# Editing a minibinder against Meloidogyne thioredoxin domain-containing protein 17

Target sequence: MKQIEVFGHDELNKKISELPKDEVIIIYFVGTKLEETGKSWCSDCVKAEPSIEETLLELKALNVIFLVCNVGNKEEWNNPNNPIKMDDKFGIKCIPTMVVFDIEKGCVGKEKLEKDEDFMDSGNIVSFIVSSTH

Starting binder, our first template: NPDRELDKELQKIFEGKSNDELDKLKAIAEFVMAKLLEATDKLAEEGGSQDEIIALLKPFAKFAFFEQAINKVQKRIAARQ

Predicted structure:
């Protein structure tokens, strides 16, 4: 998969606007990494990392974009007015969350990964990505 | 056939097996998955289409799902001990 990283709502929307309209992409929403640890402030995001890394290795030949969206630090994410939380076209309420985004339709599919158990095995993530993107 | 229903049926089958049997089934699944990934990498190098690569990734995802069902059962066995 081609990996792209963005930081915050403005960068996310700008990157989406630069992509081909006929693309369906994966968006993975995570808490921003702390400089001192190199790991997300979000413990659930840290727990998901091994399965995400394995999935990206396994799907390296798949030409679907994997867009990592950093939602901000803990204070920014805990703000109920966080612009990513407020953006209904993504429909996310917790992190980590993985969605399929149809650029032409400007919305996410019905299915998403948002529960802790969804990220504990790369097989579940692989199945989600492959079934959602063909 | 919904993936949720398949997951339940696989777990029922795997509940009747020992950890040794489950380890062998998982090793077979991992071997098949490794061969499928090797084939997708070779297709990508040779300029194969995304449709051809996806045709190999679909069975790969099914074996990954099979492996996941084994892992769920093994976790329950460990929790009972």
């Amino acid at each position: 998969m081609k990996q792209i990283e963005v930081f915050g709502h403005d960068e996310l929307n700008k990157k989406i606007s630069e992509l081909p309209k006929d693309e369906v992409i994966i968006i993975y929403f995570v808490g921003t990494k702390l400089e001192e640890t190199g790991k997300s402030w979000c413990s659930d995001c840290v727990k998901a990392e091994p399965s995400i890394e394995e999935t990206l290795l396994e799907l390296k030949a798949l030409n679907v974009i994997f867009l990592v969206c950093n939602v901000g630090n803990k204070e920014e994410w805990n703000n109920p007015n966080n612009p990513i939380k407020m953006d209904d076209k993504f429909g996310i309420k917790c992190i980590p969350t993985m969605v399929v985004f149809d650029i032409e339709k400007g919305c996410v599919g019905k299915e998403k990964l948002e529960k802790d158990e969804d990220f504990m095995d790369s097989g579940n993530i692989v199945s989600f990505i492959v079934s959602s993107t063909h | 056939n919904p993936d949720r229903e398949l997951d339940k049926e696989l777990q029922k089958i795997f509940e009747g097996k020992s950890n040794d049997e489950l380890d062998k089934l998982k090793a077979i699944a991992e071997f098949v998955m490794a061969k499928l990934l090797e084939a997708t990498d070779k297709l990508a190098e040779e300029g194969g289409s995304q449709d051809e690569i996806i045709a190999l990734l679909k069975p790969f995802a099914k074996f990954a799902f099979f492996e996941q069902a084994i892992n769920k059962v093994q976790k329950r066995i460990a929790a009972r001990q």

Nothing here is measured in a lab: every structure and outcome is a computed prediction.

## Design 1

Q: How is predicted binding affected by Asp3Met and Gln68Ala?

A: Very negatively. In the template, Asp3 on helix 1 grazes target Ser127, while Gln68 on helix 3 rests against target Asp121 and hydrogen-bonds to the backbone of target Asn124. Alanine cannot make that bond, but the variant has no reliable pose, and neither edit can be blamed alone.

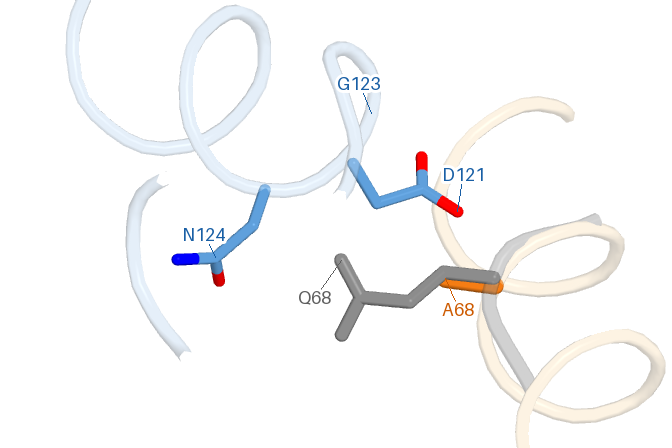
Gln68Ala overlaid on the template's pose, old side chain gray and new orange, with target Asp121, Gly123 and Asn124 in blue. Dashes in these pictures mark polar contacts in a single prediction; the text counts only contacts that most of the models share.

## Design 2

Q: Can you help me understand how Met33Asn affects recognition of the target?

A: Predicted recognition suffers badly. Met33 on helix 2 only brushes target Glu58, and the variant cannot be placed confidently, so the contacts leave this loss unexplained.

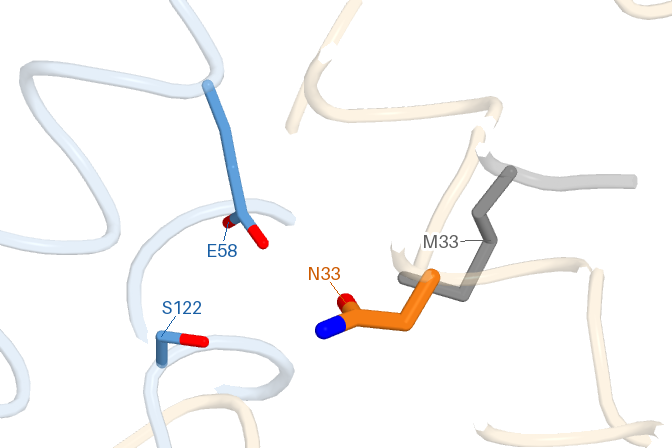
Met33Asn overlaid on the template's pose, with target Glu58 and Ser122.

## Design 3

Q: After Asp41Asn and Ile53Phe, how well does this binder bind?

A: Far less well, by prediction, and no dependable pose emerges. Asparagine lacks the charge that pairs Asp41 with target Lys60, and phenylalanine may crowd the spot where Ile53 meets target Ala61. Either could contribute.

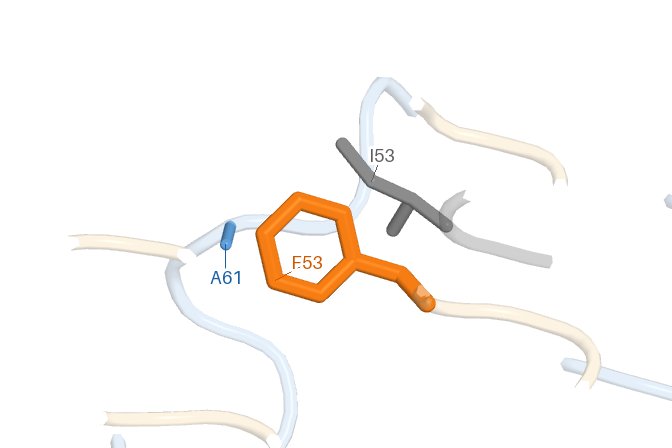
Ile53Phe with target Ala61.

## Design 4

Q: True or false: Glu67Arg with Lys75Arg weakens predicted binding.

A: False, predicted binding strengthens, and this becomes the template. Neither helix 3 position previously holds a steady contact. Now Arg67 forms salt bridges with target Glu54 and Glu58 and a hydrogen bond with target Ser122, while Arg75 pairs with target Asp121. Long, positive side chains seem to suit this acidic surface. Binder Arg4 also gains a salt bridge to target Asp118.

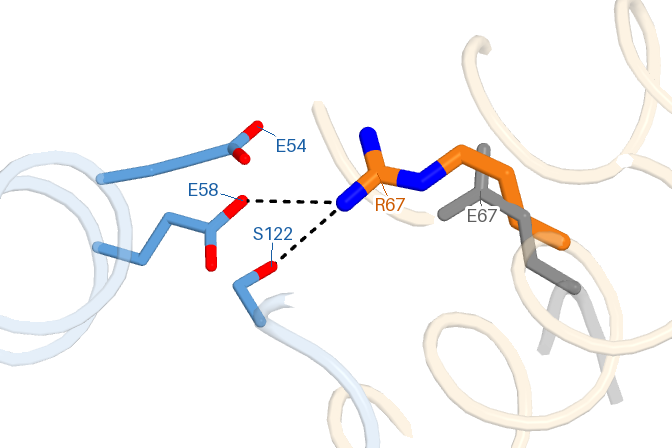
Glu67Arg with target Glu54, Glu58 and Ser122.

## Design 5

Q: Do Leu57Trp and Gln68Leu reduce binding?

A: Yes, predicted binding falls sharply. Leu57 on helix 3 nestles among target Leu59, Leu62 and Val130; tryptophan keeps only Leu59, perhaps being too bulky to fit. Leu68 still meets target Asp121 but loses the backbone hydrogen bond to target Asn124.

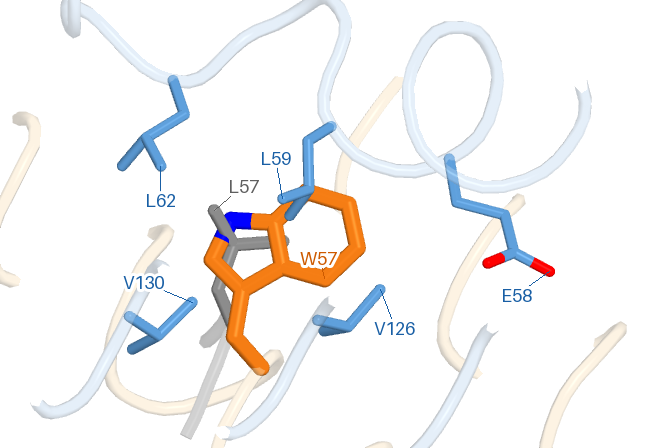
Leu57Trp with target Leu59, Leu62 and Val130.

## Design 6

Q: Will the target be bound less tightly after Ala64Gln?

A: No, about equally tightly in the prediction, so the template stays. Ala64 on helix 3 hardly reaches target Gly123. Glutamine lies against target Gly123 and Val126 and hydrogen-bonds to target Glu58 and Ser122. However, binder Arg4 and Arg67 lose their salt bridges to target Asp118 and Glu58 respectively, possibly cancelling the gain.

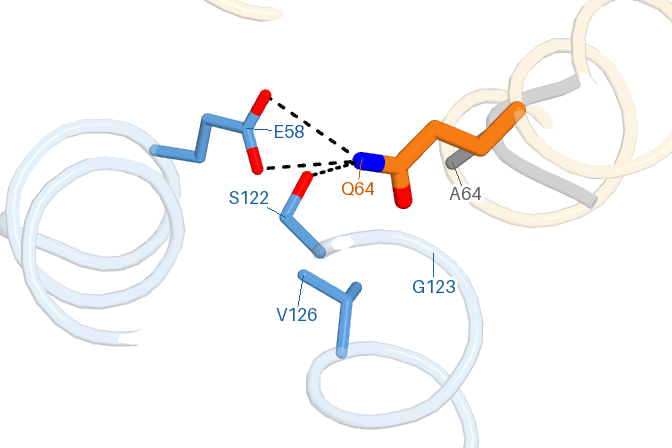
Ala64Gln with target Glu58, Ser122, Gly123 and Val126.

## Design 7

Q: How is predicted binding affected by Gln50His and Asn71Tyr?

A: Negatively. Gln50, early in helix 3, hydrogen-bonds to the target's loop backbone at Ala61 and Asn63, whereas histidine merely skims that loop. Tyr71 loses asparagine's faint contact with target Asp121. The missing hydrogen bonds are a plausible cause, though the edits are not separated.

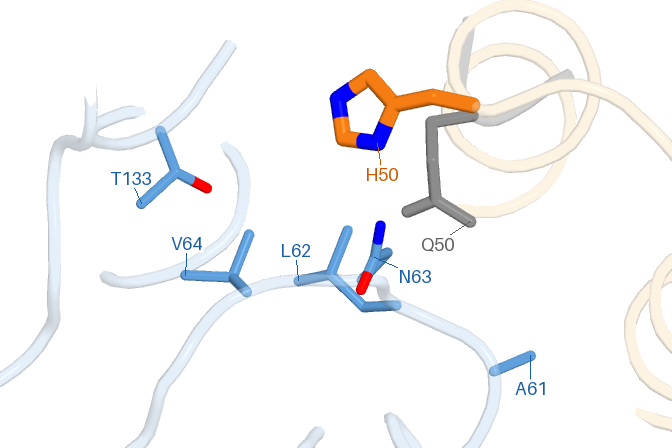
Gln50His with target Ala61, Leu62 and Asn63.

## Design 8

Q: What do Met33Tyr and Asp41Glu do to recognition?

A: Predicted recognition suffers. Tyr33 gains a hydrogen bond to target Glu58, but Glu41, despite keeping its charge, loses the salt bridge to target Lys60. This trade does not clearly explain the decline.

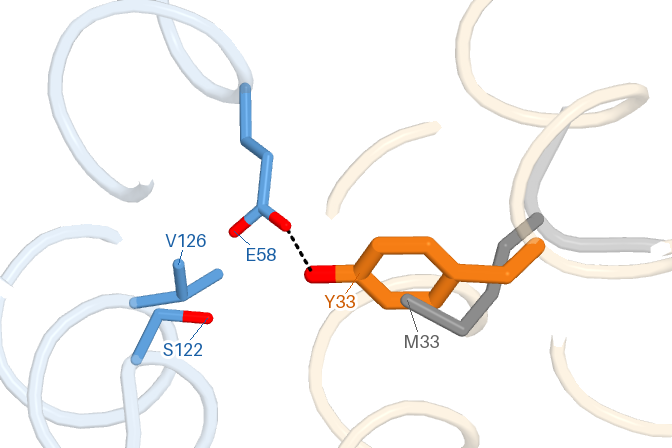
Met33Tyr with target Glu58, Ser122 and Val126.

## Design 9

Q: After Thr40Tyr, how well should the binder bind?

A: Less well than before, by prediction. Thr40 on helix 2 just grazes target Ala61, while tyrosine hydrogen-bonds to the backbone of target Glu58, Lys60 and Ala61. Yet binder Leu37 loses its packing against target Glu58, and Arg67 its salt bridge there. The large ring may disturb more useful contacts than it adds.

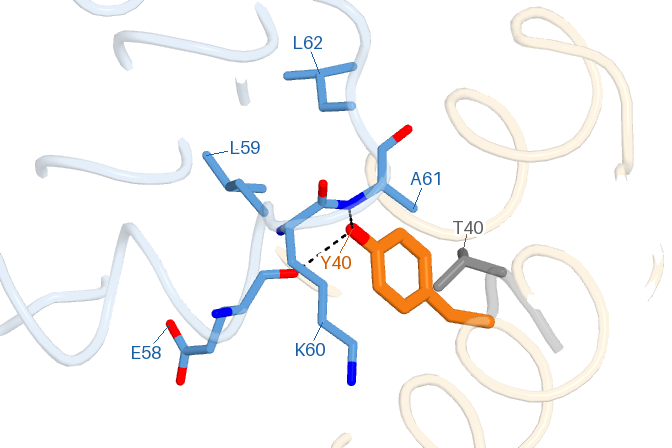
Thr40Tyr with target Glu58, Lys60 and Ala61.

## Design 10

Q: True or false: Phe60Asn weakens predicted binding.

A: False; predicted binding barely shifts, and the template stands. Phe60 on helix 3 leans on target Glu58 and Val126, while asparagine only brushes Glu58. The ring's packing appears dispensable.

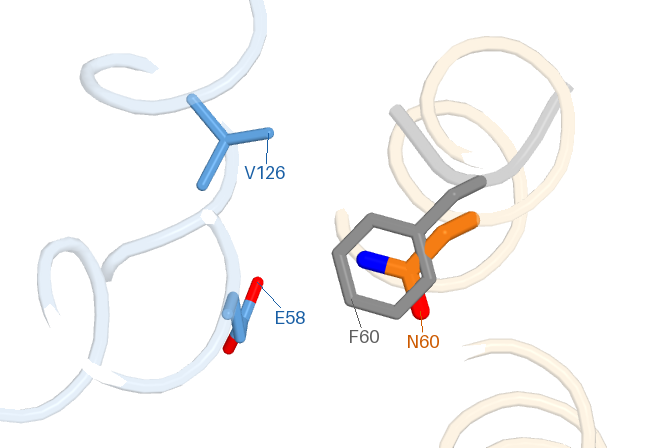
Phe60Asn with target Glu58 and Val126.

## Design 11

Q: Do Ile53Met and Phe65Glu reduce binding?

A: Yes, they are predicted to. Met53 preserves the contact with target Ala61. Further along helix 3, Phe65 covers target Asn124 and Ser127, while glutamate offers just a hydrogen bond to Ser127. Swapping nonpolar surface for negative charge may be costly against this acidic target, though Met53 could share the blame.

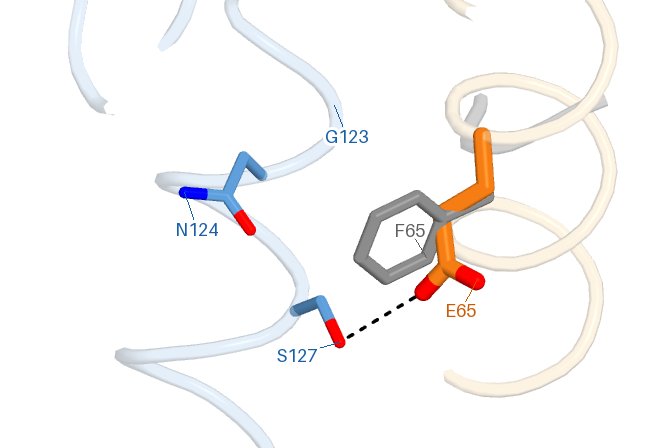
Phe65Glu with target Gly123, Asn124 and Ser127.

## Design 12

Q: Will the target be bound less tightly after Ala64His?

A: No, more tightly in the prediction, and His64 joins the template. Where alanine scarcely reaches, histidine sits against target Ser122 and Gly123 and hydrogen-bonds to target Glu58. Binder Gln68 gains a hydrogen bond to target Asp121, although Arg67 loses both salt bridges. Glutamine at position 64 also bonds to Glu58 without benefit, so the ring's shape may matter.

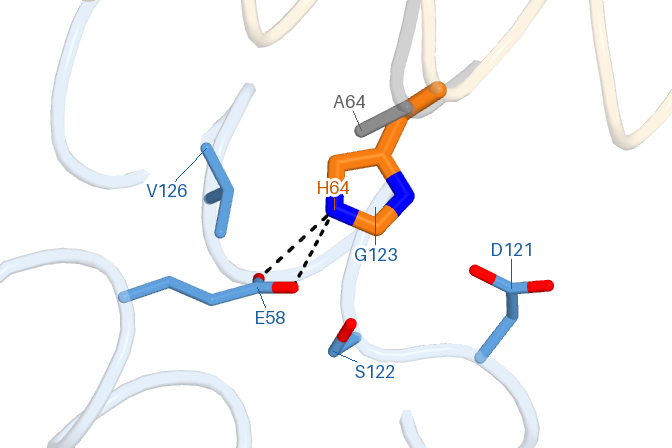
Ala64His with target Glu58, Ser122 and Gly123.

## Design 13

Q: How is predicted binding affected by His64Leu?

A: Negatively. Leucine touches target Gly123 and Val126 but cannot hydrogen-bond to target Glu58, and binder Gln68 loses its bond to target Asp121. Nonpolar bulk alone apparently cannot replace histidine.

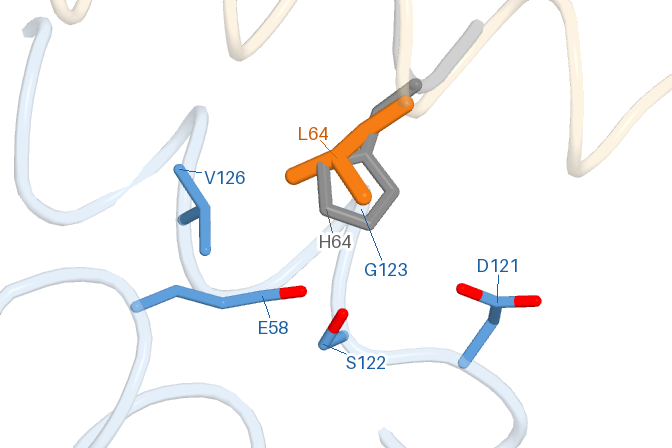
His64Leu with target Glu58, Gly123 and Val126.

## Design 14

Q: Can you tell me how Asp41Tyr and Phe60Tyr affect recognition?

A: Predicted recognition looks essentially the same, and neither edit is kept. Tyr41 exchanges the salt bridge with target Lys60 for packing there and a hydrogen bond to the backbone of target Leu57. Tyr60 retains phenylalanine's contacts and adds a hydrogen bond to target Glu58. Gains and losses may balance.

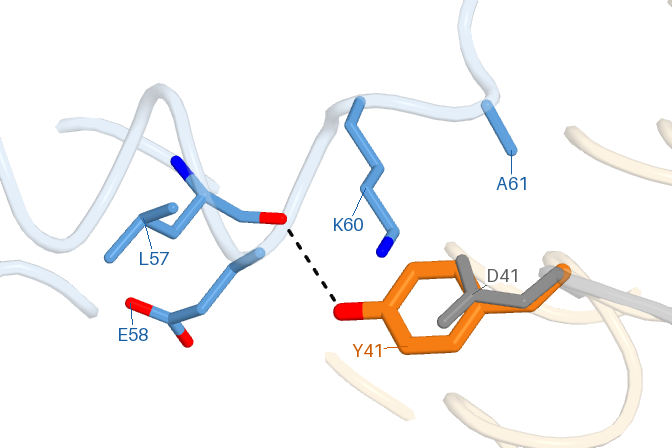
Asp41Tyr with target Leu57 and Lys60.

## Design 15

Q: After Ala44Glu and Leu57Val, how well does the binder bind?

A: It is expected to bind far less well. Glu44 on helix 2 meets target Ala61 as alanine does. The shorter Val57 keeps target Leu59 but loses target Leu62, just as tryptophan does. That suggests leucine's fit matters, although both replacements come with a second edit.

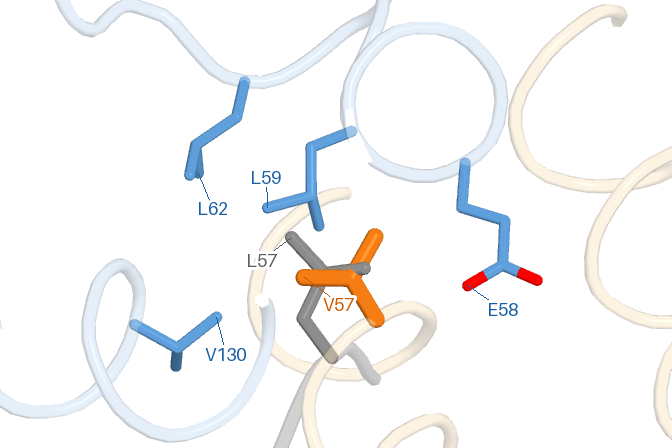
Leu57Val with target Leu59, Leu62 and Val130.

## Design 16

Q: True or false: Asn1Asp weakens predicted binding.

A: False; the prediction hardly moves, and the template keeps Asn1. The binder's terminal loop gives up a hydrogen bond to target Ser127, which seems to contribute little.

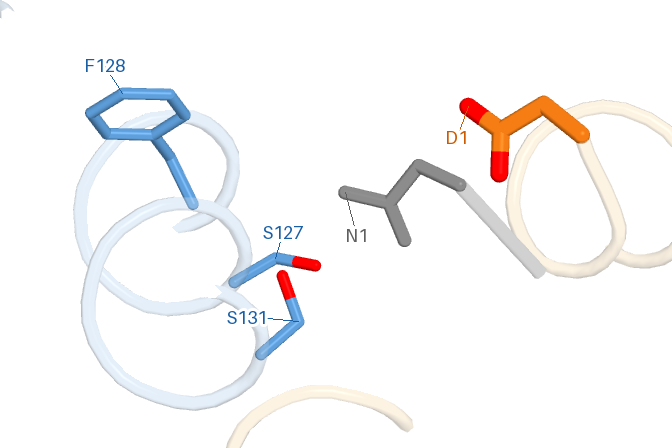
Asn1Asp with target Ser127, Phe128 and Ser131.

## Design 17

Q: Do Leu37Lys and Phe60Arg reduce binding?

A: Yes, predicted binding drops steeply. Lys37 on helix 2 still lies against target Glu58, and Arg60 forms a salt bridge with that residue while leaving target Val126. The pose shifts, and binder Asp41 and Ile53 lose their holds on target Lys60 and Ala61. Added positive charge here may pull the binder out of register.

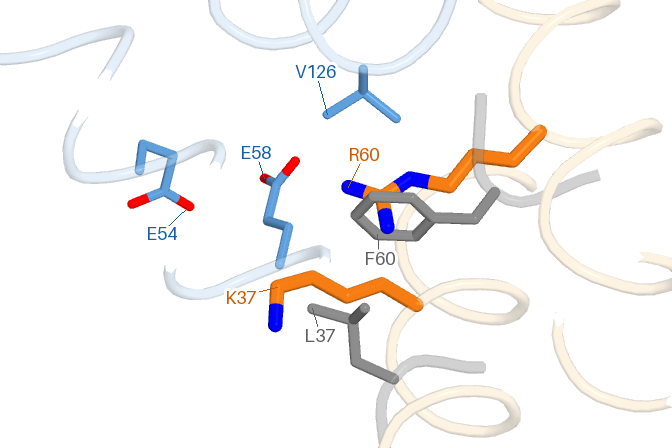
Phe60Arg and Leu37Lys with target Glu54, Glu58 and Val126.

## Design 18

Q: Will the target be bound less tightly after Thr40Val and Phe65Ile?

A: No, tighter binding is predicted, and both edits enter the template. Val40, like threonine, only grazes target Ala61. Ile65 keeps target Ser127 and adds target Gly123, perhaps fitting that helix more closely. Binder Arg4 and Arg67 gain salt bridges to target Glu111 and Glu54 respectively, while Asp41 loses its bridge to target Lys60. Neither edit can be credited alone.

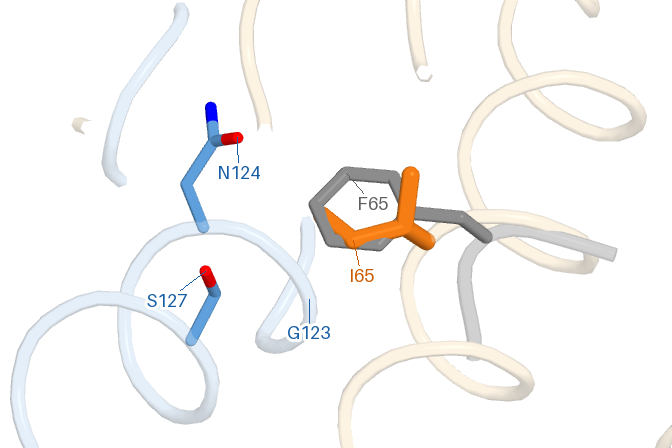
Phe65Ile with target Gly123, Asn124 and Ser127.

## What this target wants

Design 18 is the best overall, predicted to bind far better than the start. It carries Thr40Val, Ala64His, Phe65Ile, Glu67Arg and Lys75Arg.

Its sequence: NPDRELDKELQKIFEGKSNDELDKLKAIAEFVMAKLLEAVDKLAEEGGSQDEIIALLKPFAKFHIFRQAINKVQRRIAARQ

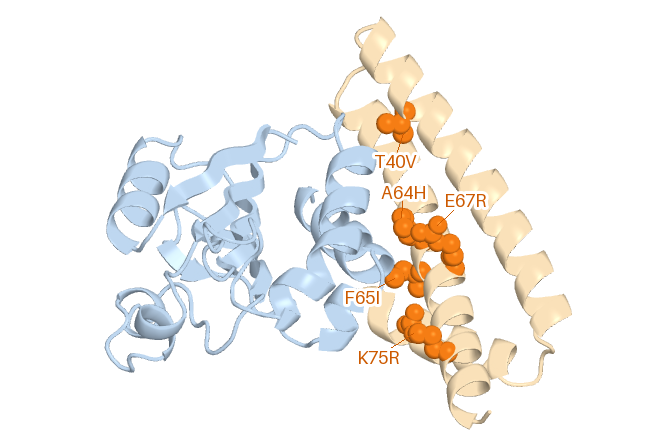
The final complex, target pale blue and binder pale orange, with side chains that differ from the start as orange spheres.

The predictions favor an interface carried by binder helix 3. At its nonpolar center, Leu57 fits target Leu59, Leu62 and Val130, supported by binder Ile53, Ile54 and Ala61. On either side, Gln50 and Gln68 hydrogen-bond to the target's backbone.

They also favor histidine at binder position 64, combining packing with a bond to target Glu58. From paired edits, they favor a nonpolar side chain at 65, a small one at 40, and arginines at 67 and 75 facing target Glu54 and Asp121. Binder positions 1 and 60 tolerate some change.

The changes to avoid, by prediction, are asparagine at 33, tyrosine at 40 and leucine in place of His64. Paired edits also warn against resizing binder Leu57, replacing Gln50 or Gln68, placing glutamate at 65, or making 37 and 60 positive together. A new contact has to be weighed against those it displaces.